Interviewer: What is the target, and where does the binder sit?

Designer: It is a bacterial protein containing a response regulatory domain. The binder, a nanobody, sits against helices and neighboring loops that mix hydrophobic and charged side chains.

Interviewer: The target sequence is: MGTALVVEDSSTDMQIITSCLQQGGINVLVAHSGEEALAKISTQKPDVIILDIVLPGRSGFEVCRELKTAAETSNIPVVICSTKGGEMDKFWGMKQGADAYLAKPVDQNELVRTVKQLIRP

The starting nanobody is: QLQLVESGGGLVQAGGSLRLSCTASGSAELLGWFRQGPGKEREFVAVIDIAGGDSYYVDSVKGRFTISRDNAKNTLYLQMNSLKSEDTAVYYCAAIRDTGIELYEYWGKGTRVTVSS

Predicted structure:
């Protein structure tokens, strides 16, 4: 059993992603910006972070880079889930340290499988 | 604003070589090449991470094309060897700038490459 932090500012996309994860047996925490996500991580470290790129304030690419360069959070897997699904976008996300990159619209089976692979004991 | 200007396109016989250049008006985090052949959708060719120098290619050009850059001149290159008729296309330079707040995508106007048999 694992906990995912979903970072997403769209209420529609948040609902879709959280429902997919919950149906896959994954506990969910939510954040609506990179800043909110960082605050919640400091209180409770999730097993995986699901991160949208288009966020208010700092972009998800910058948030990912920040998470992966800080010693306290660098070992938490990050899955980028974004409408930006081009080959250059994926390349850039992986360069920021993302562990996976999934294009929206989200395939439920792919999302759950990816998350479970990354949080396996 | 980032402007991208491609050059080096032309007519070449199959098996030949061309080197494309793309001059950028400033810096970017990623530079890459796309191409659009007759009657086809635009497709990815190659990308290079400007700071780190890592590169990635579409399978159909691996071993034949080499992407490189000269950071001092803000210039991207595509060395195209062993050209095939299938490589005939308009080649576009693309860039991604990441400000930490927004991600911007820029495109050149393209340079035409024709490979004759």

How should we read the comparisons?

Designer: Structures and binding outcomes alike come from computational predictions, not measurements. Each variant is made from, and compared with, the best design so far, called the baseline. Numbering is sequential along each chain and follows no antibody scheme.

Interviewer: The binder's Glu29 rests against the target's Trp92. What does changing glutamate 29 to asparagine do?

Designer: It is predicted to boost binding, and it enters the baseline. Asn29 still lies against Trp92, so the contacts offer no clear explanation, though a shorter, neutral side chain may suit the ring better.

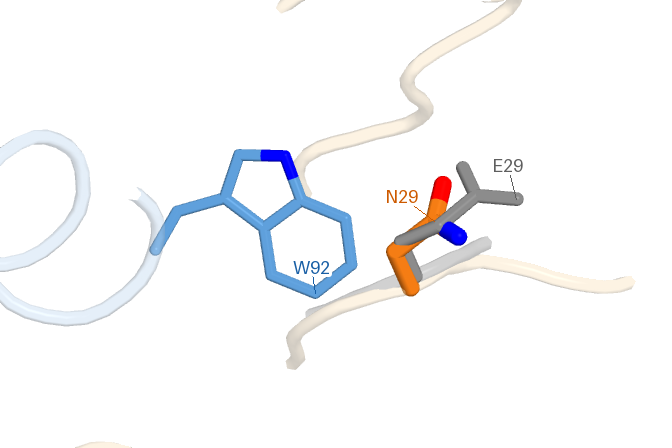
Glutamate 29 to asparagine, with the old side chain gray, the new one orange and the target's Trp92 blue. Only one of the repeated predictions is pictured each time, with dashes for its possible hydrogen bonds; a bond that most other predictions lack is treated as absent in the text.

Interviewer: The binder's Asp98 touches that same tryptophan and hydrogen-bonds to it. What about aspartate 98 to leucine?

Designer: That is predicted to be very harmful, and no reliable bound arrangement emerges. Leucine's side chain cannot form a hydrogen bond, which probably matters here.

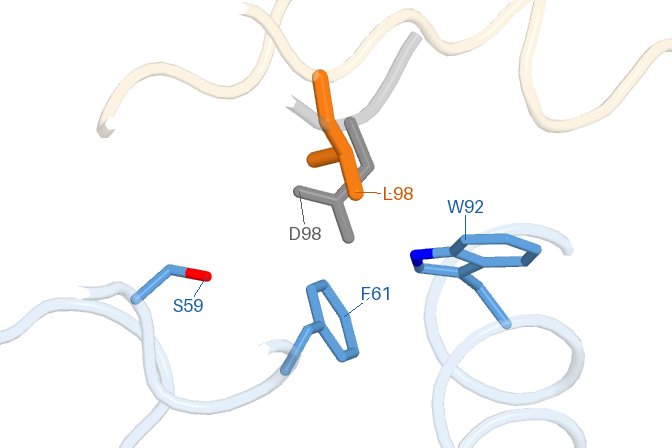
Aspartate 98 to leucine, overlaid on the baseline pose, with target Ser59, Phe61 and Trp92.

Interviewer: And glycine 100 to leucine? The glycine's backbone hydrogen-bonds to the backbone of the target's Ser59.

Designer: This variant is predicted to bind far more weakly. The bond between backbones survives, and the binder even adds contacts with target Phe61, Lys84 and Asp89. The contacts don't explain the loss, but the loop may need glycine's flexibility.

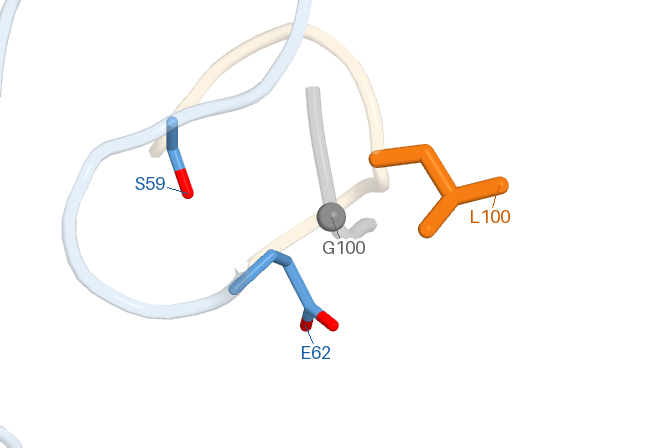
Glycine 100 to leucine, with target Ser59 and Glu62.

Interviewer: The binder's Val47 sits against the target's Met88 and Phe91. How does valine 47 to phenylalanine fare?

Designer: It is computed to be strongly unfavorable. The ring keeps both partners and contacts appear elsewhere, but binder Leu30 loses Met88 and binder Asp49 loses Phe91. The added bulk seems to disturb its neighbors' packing.

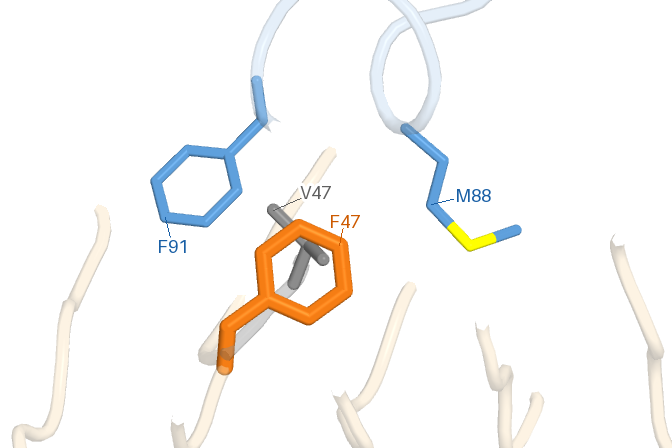
Valine 47 to phenylalanine, with target Met88 and Phe91.

Interviewer: The binder's Leu30 touches Met88, Phe91 and Trp92 on the target. What happens with leucine 30 to lysine?

Designer: It is predicted to diminish binding sharply, and the nanobody's placement becomes uncertain. Burying a charge among those hydrophobic side chains is likely to be costly.

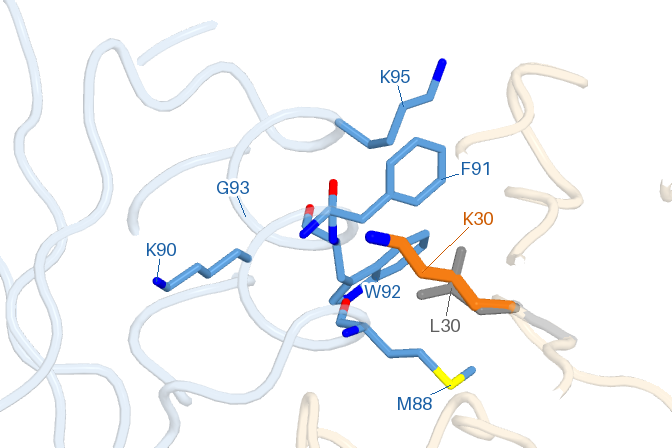
Leucine 30 to lysine, overlaid on the baseline pose, with target residues including Met88, Phe91 and Trp92.

Interviewer: Back at the backbone link to the target's Ser59, what about glycine 100 to histidine?

Designer: That is predicted to be harmful, though less so than leucine. His100 touches and hydrogen-bonds to target Glu62, and binder Ile96 reaches target Asp89, but the Ser59 link disappears. Since leucine keeps that link and still loses, the shared problem may be fitting a large side chain into this loop.

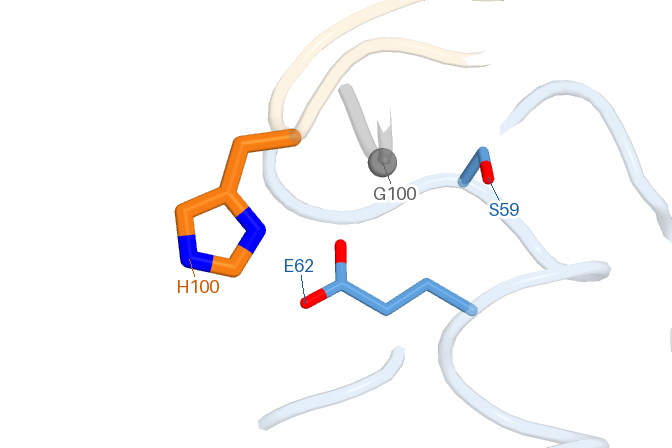
Glycine 100 to histidine, with target Ser59 and Glu62.

Interviewer: Suppose aspartate 98 to tyrosine comes with glycine 100 to leucine. The original residues hydrogen-bond to target Trp92 and Ser59, respectively.

Designer: The pair is computed to be highly unfavorable, with no dependable model of the complex. Leu100 alone already carries a large penalty, so the tyrosine's share is unknown.

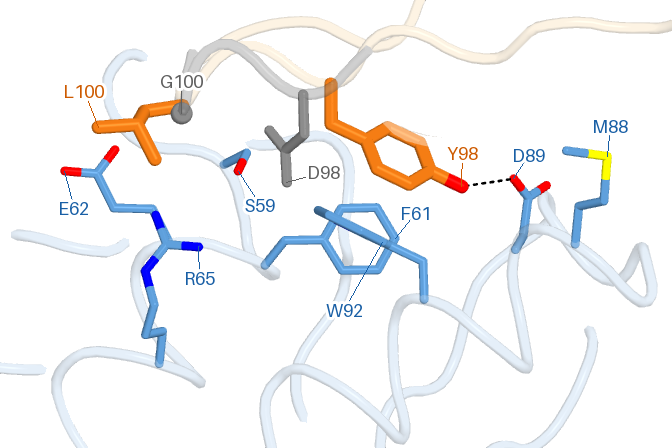
Aspartate 98 to tyrosine and glycine 100 to leucine, with target residues including Ser59, Phe61 and Trp92.

Interviewer: What about serine 55 to glutamine with alanine 94 to tryptophan? The serine only grazes target Phe91, and the alanine just brushes target Met88.

Designer: Together they are predicted to diminish binding greatly, leaving the bound position unresolved. Tryptophan may be too big for the space beside Met88, but this variant doesn't separate the changes.

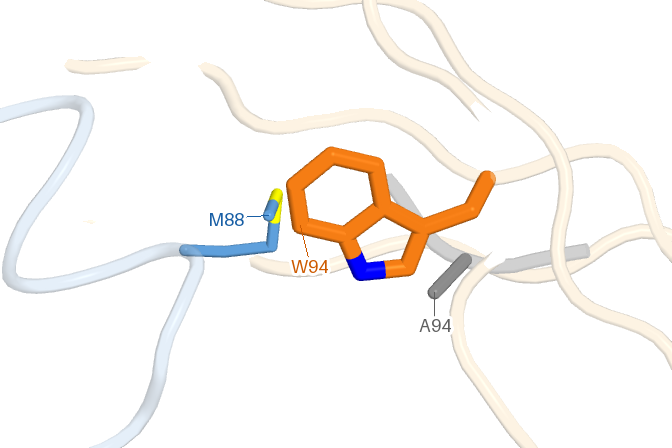
Alanine 94 to tryptophan, with target Met88.

Interviewer: Take leucine 30 to glutamate with glycine 32 to asparagine. The leucine meets the target's Met88, Phe91 and Trp92, while the glycine hardly reaches Met88.

Designer: This combination is predicted to be very harmful, and no convincing complex forms in the model. As with lysine, charge in the hydrophobic patch is a plausible cause, although Asn32 could contribute.

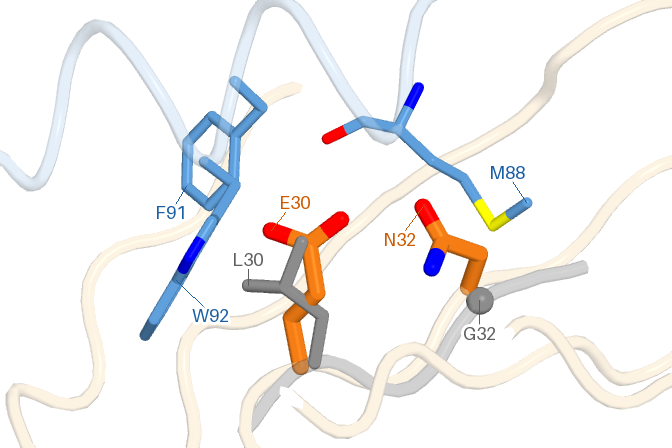
Leucine 30 to glutamate and glycine 32 to asparagine, with target Met88, Phe91 and Trp92.

Interviewer: And alanine 94 to tyrosine by itself, at that light contact with target Met88?

Designer: The variant is predicted to bind much more weakly, even though Tyr94 makes fuller contact with Met88. Crowding is a possible reason, and it would also fit the variant carrying tryptophan here.

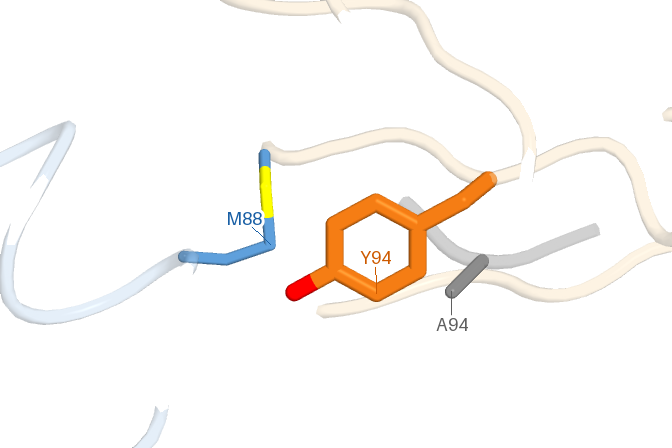
Alanine 94 to tyrosine, with target Met88.

Interviewer: The binder's Ala95 skims target Met88, and its Glu105 lies near target Asp89, another negative charge. What comes of alanine 95 to phenylalanine with glutamate 105 to tyrosine?

Designer: They are computed to be strongly unfavorable. Phe95 finds no consistent partner and Tyr105 only brushes Met88, though binder Asp98 and Leu103 gain contacts. Perhaps a new ring distorts the nanobody itself, but neither change can be singled out.

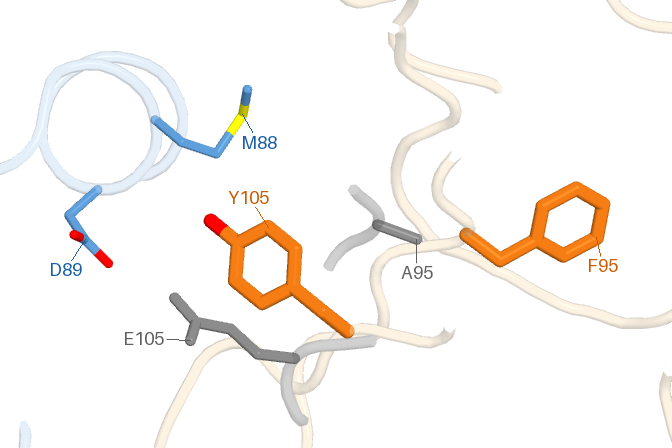
Alanine 95 to phenylalanine and glutamate 105 to tyrosine, with target Met88 and Asp89.

Interviewer: The binder's Asp54 forms a salt bridge with the target's Lys95. What does aspartate 54 to isoleucine do?

Designer: It is predicted to diminish binding severely, and the nanobody can no longer be placed with confidence. Isoleucine cannot pair with lysine's charge, which suggests that the bridge is an important anchor.

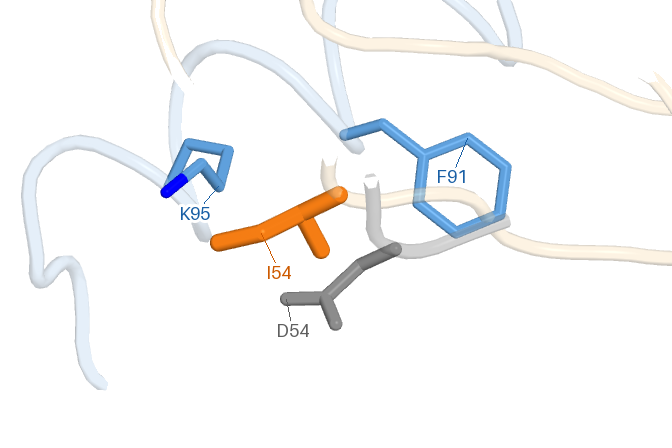
Aspartate 54 to isoleucine, with target Phe91 and Lys95.

Interviewer: The binder's Asp49 also bridges to Lys95, and lies against both it and target Phe91. How about aspartate 49 to glutamate?

Designer: That is predicted to be harmless, with no real gain, so the baseline keeps aspartate. Glu49 preserves the packing and the salt bridge. With the charge retained, a little extra length appears tolerable.

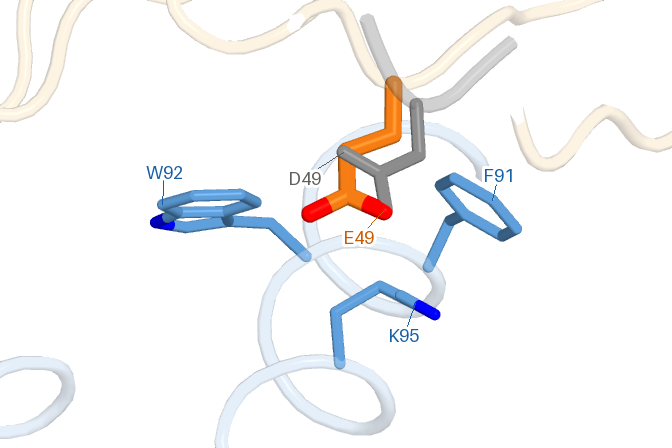
Aspartate 49 to glutamate, with target Phe91, Trp92 and Lys95.

Interviewer: What about leucine 30 to aspartate alone, where the leucine meets target Met88, Phe91 and Trp92?

Designer: It is computed to be highly unfavorable, with no trustworthy bound arrangement. Either sign of charge now loses on its own here, pointing to a need for a hydrophobic side chain.

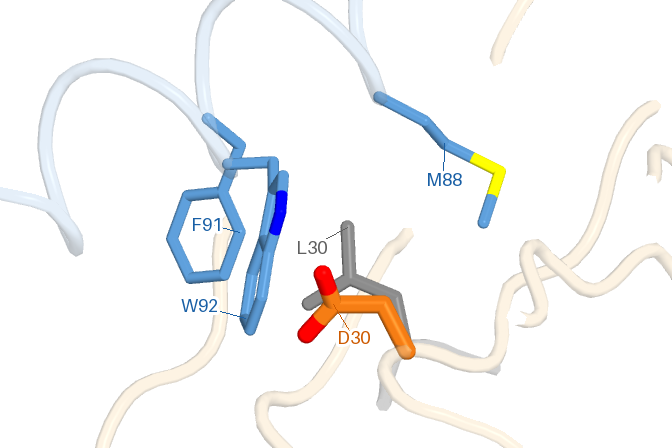
Leucine 30 to aspartate, overlaid on the baseline pose, with target Met88, Phe91 and Trp92.

Interviewer: In the baseline, Leu103 leans on the target's Phe61. What follows from leucine 103 to valine?

Designer: This variant is predicted to bind more tightly, so Val103 joins Asn29 in the baseline. Valine keeps the Phe61 contact, and binder Ile96 now reaches target Asp89. The smaller side chain may let the loop settle better, though that added contact also appears in losing variants.

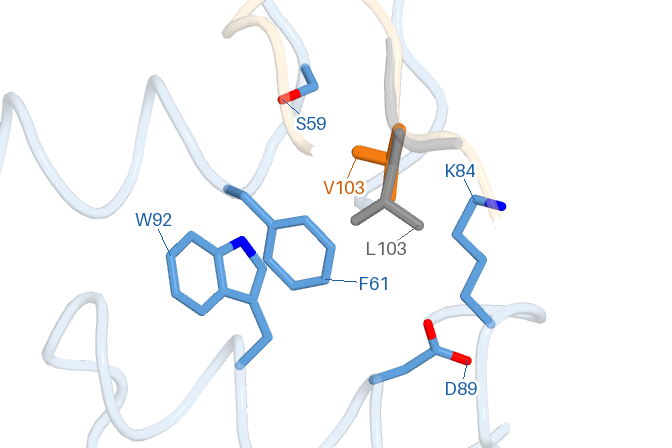
Leucine 103 to valine, with target residues including Phe61, Lys84 and Asp89.

Interviewer: Consider leucine 30 to isoleucine with isoleucine 96 to methionine. Leu30 touches target Met88, Phe91 and Trp92, and Ile96 touches Met88 and Asp89.

Designer: The pair is predicted to be very harmful. Ile30 keeps the same partners, while Met96 keeps Met88 and trades Asp89 for Trp92. Both remain hydrophobic, so exact shape probably matters at one position or both.

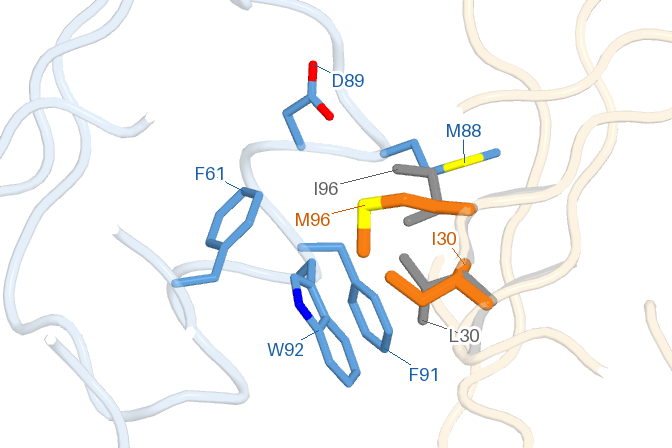
Leucine 30 to isoleucine and isoleucine 96 to methionine, with target residues including Met88, Asp89, Phe91 and Trp92.

Interviewer: And isoleucine 96 to leucine with glutamate 105 to aspartate? Ile96 meets target Met88 and Asp89, while Glu105 has no stable partner in this baseline.

Designer: These are predicted to be helpful together, and both are carried forward. Leu96 holds Met88 and Asp89 and adds Trp92. Asp105 forms a salt bridge with target Lys84, despite sitting near the negative Asp89. The gain could come from the packing, the bridge or both.

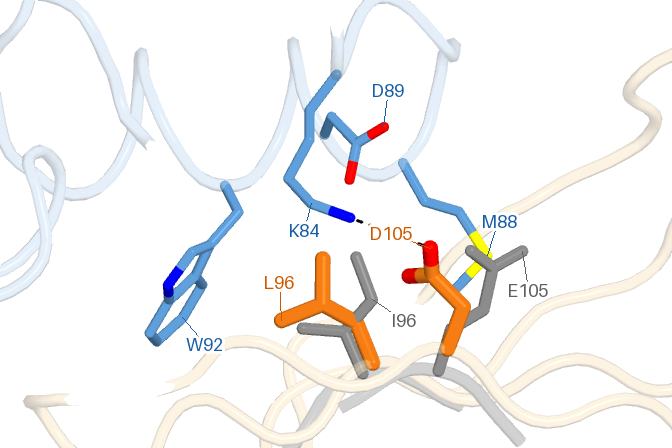
Isoleucine 96 to leucine and glutamate 105 to aspartate, with target Lys84, Met88, Asp89 and Trp92.

Interviewer: What about aspartate 98 to lysine with isoleucine 101 to histidine? Asp98 now rests on target Phe61 and Trp92, still hydrogen-bonding to the latter, and Ile101 grazes target Gly57 and Ser59.

Designer: That variant is predicted to bind far more weakly, and its position on the target is unclear. Losing the aspartate's hydrogen bond would fit the other variants at position 98, but His101 may share responsibility.

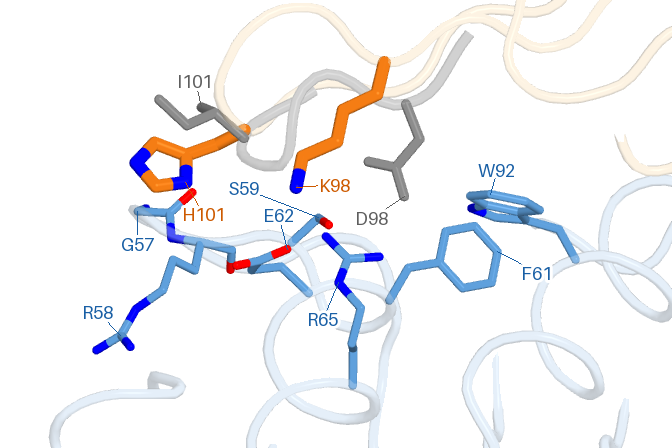
Aspartate 98 to lysine and isoleucine 101 to histidine, overlaid on the baseline pose, with target residues including Gly57, Ser59, Phe61 and Trp92.

Interviewer: Which design comes out best overall?

Designer: The one combining glutamate 29 to asparagine, isoleucine 96 to leucine, leucine 103 to valine and glutamate 105 to aspartate. It is predicted to bind much more tightly than the start, with a confidently modelled interface.

Its sequence is: QLQLVESGGGLVQAGGSLRLSCTASGSANLLGWFRQGPGKEREFVAVIDIAGGDSYYVDSVKGRFTISRDNAKNTLYLQMNSLKSEDTAVYYCAALRDTGIEVYDYWGKGTRVTVSS

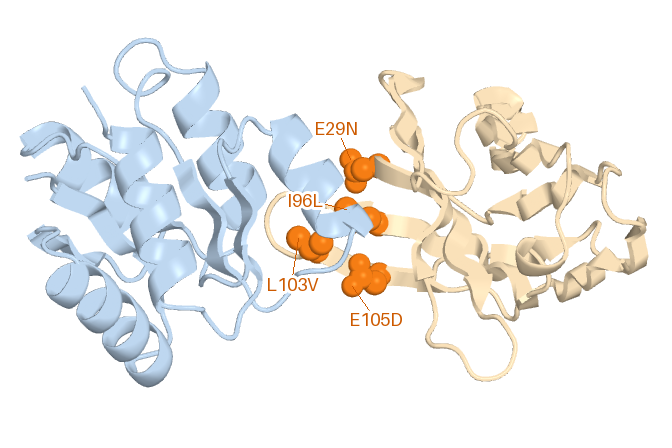
The whole final complex, with the target pale blue, the binder pale orange and side chains that differ from the start as orange spheres.

Interviewer: So what does this target want from a binder?

Designer: The predictions favor closely fitted hydrophobic cover over the target's Met88, Phe91 and Trp92. The binder's Leu30, Val47 and Leu96 supply it, alongside Phe34, Tyr56 and a small Ala94. At the edges, they favor a neutral Asn29 against target Trp92 and a compact Val103 against target Phe61 and Lys84.

They also favor specific polar partners: binder Asp54 and either acidic residue at 49 for target Lys95, Asp98 for the hydrogen bond to target Trp92, and Gly100 against the backbone of target Ser59. The binder's Asp105 pairs with target Lys84, though its predicted benefit is seen only together with Leu96.

They argue against a charge at binder position 30, aromatic bulk at 47 or 94, large side chains at 100, and giving up the acids at 54 or 98. On this surface, extra contacts alone do not ensure better predicted binding, and fit appears to count for more.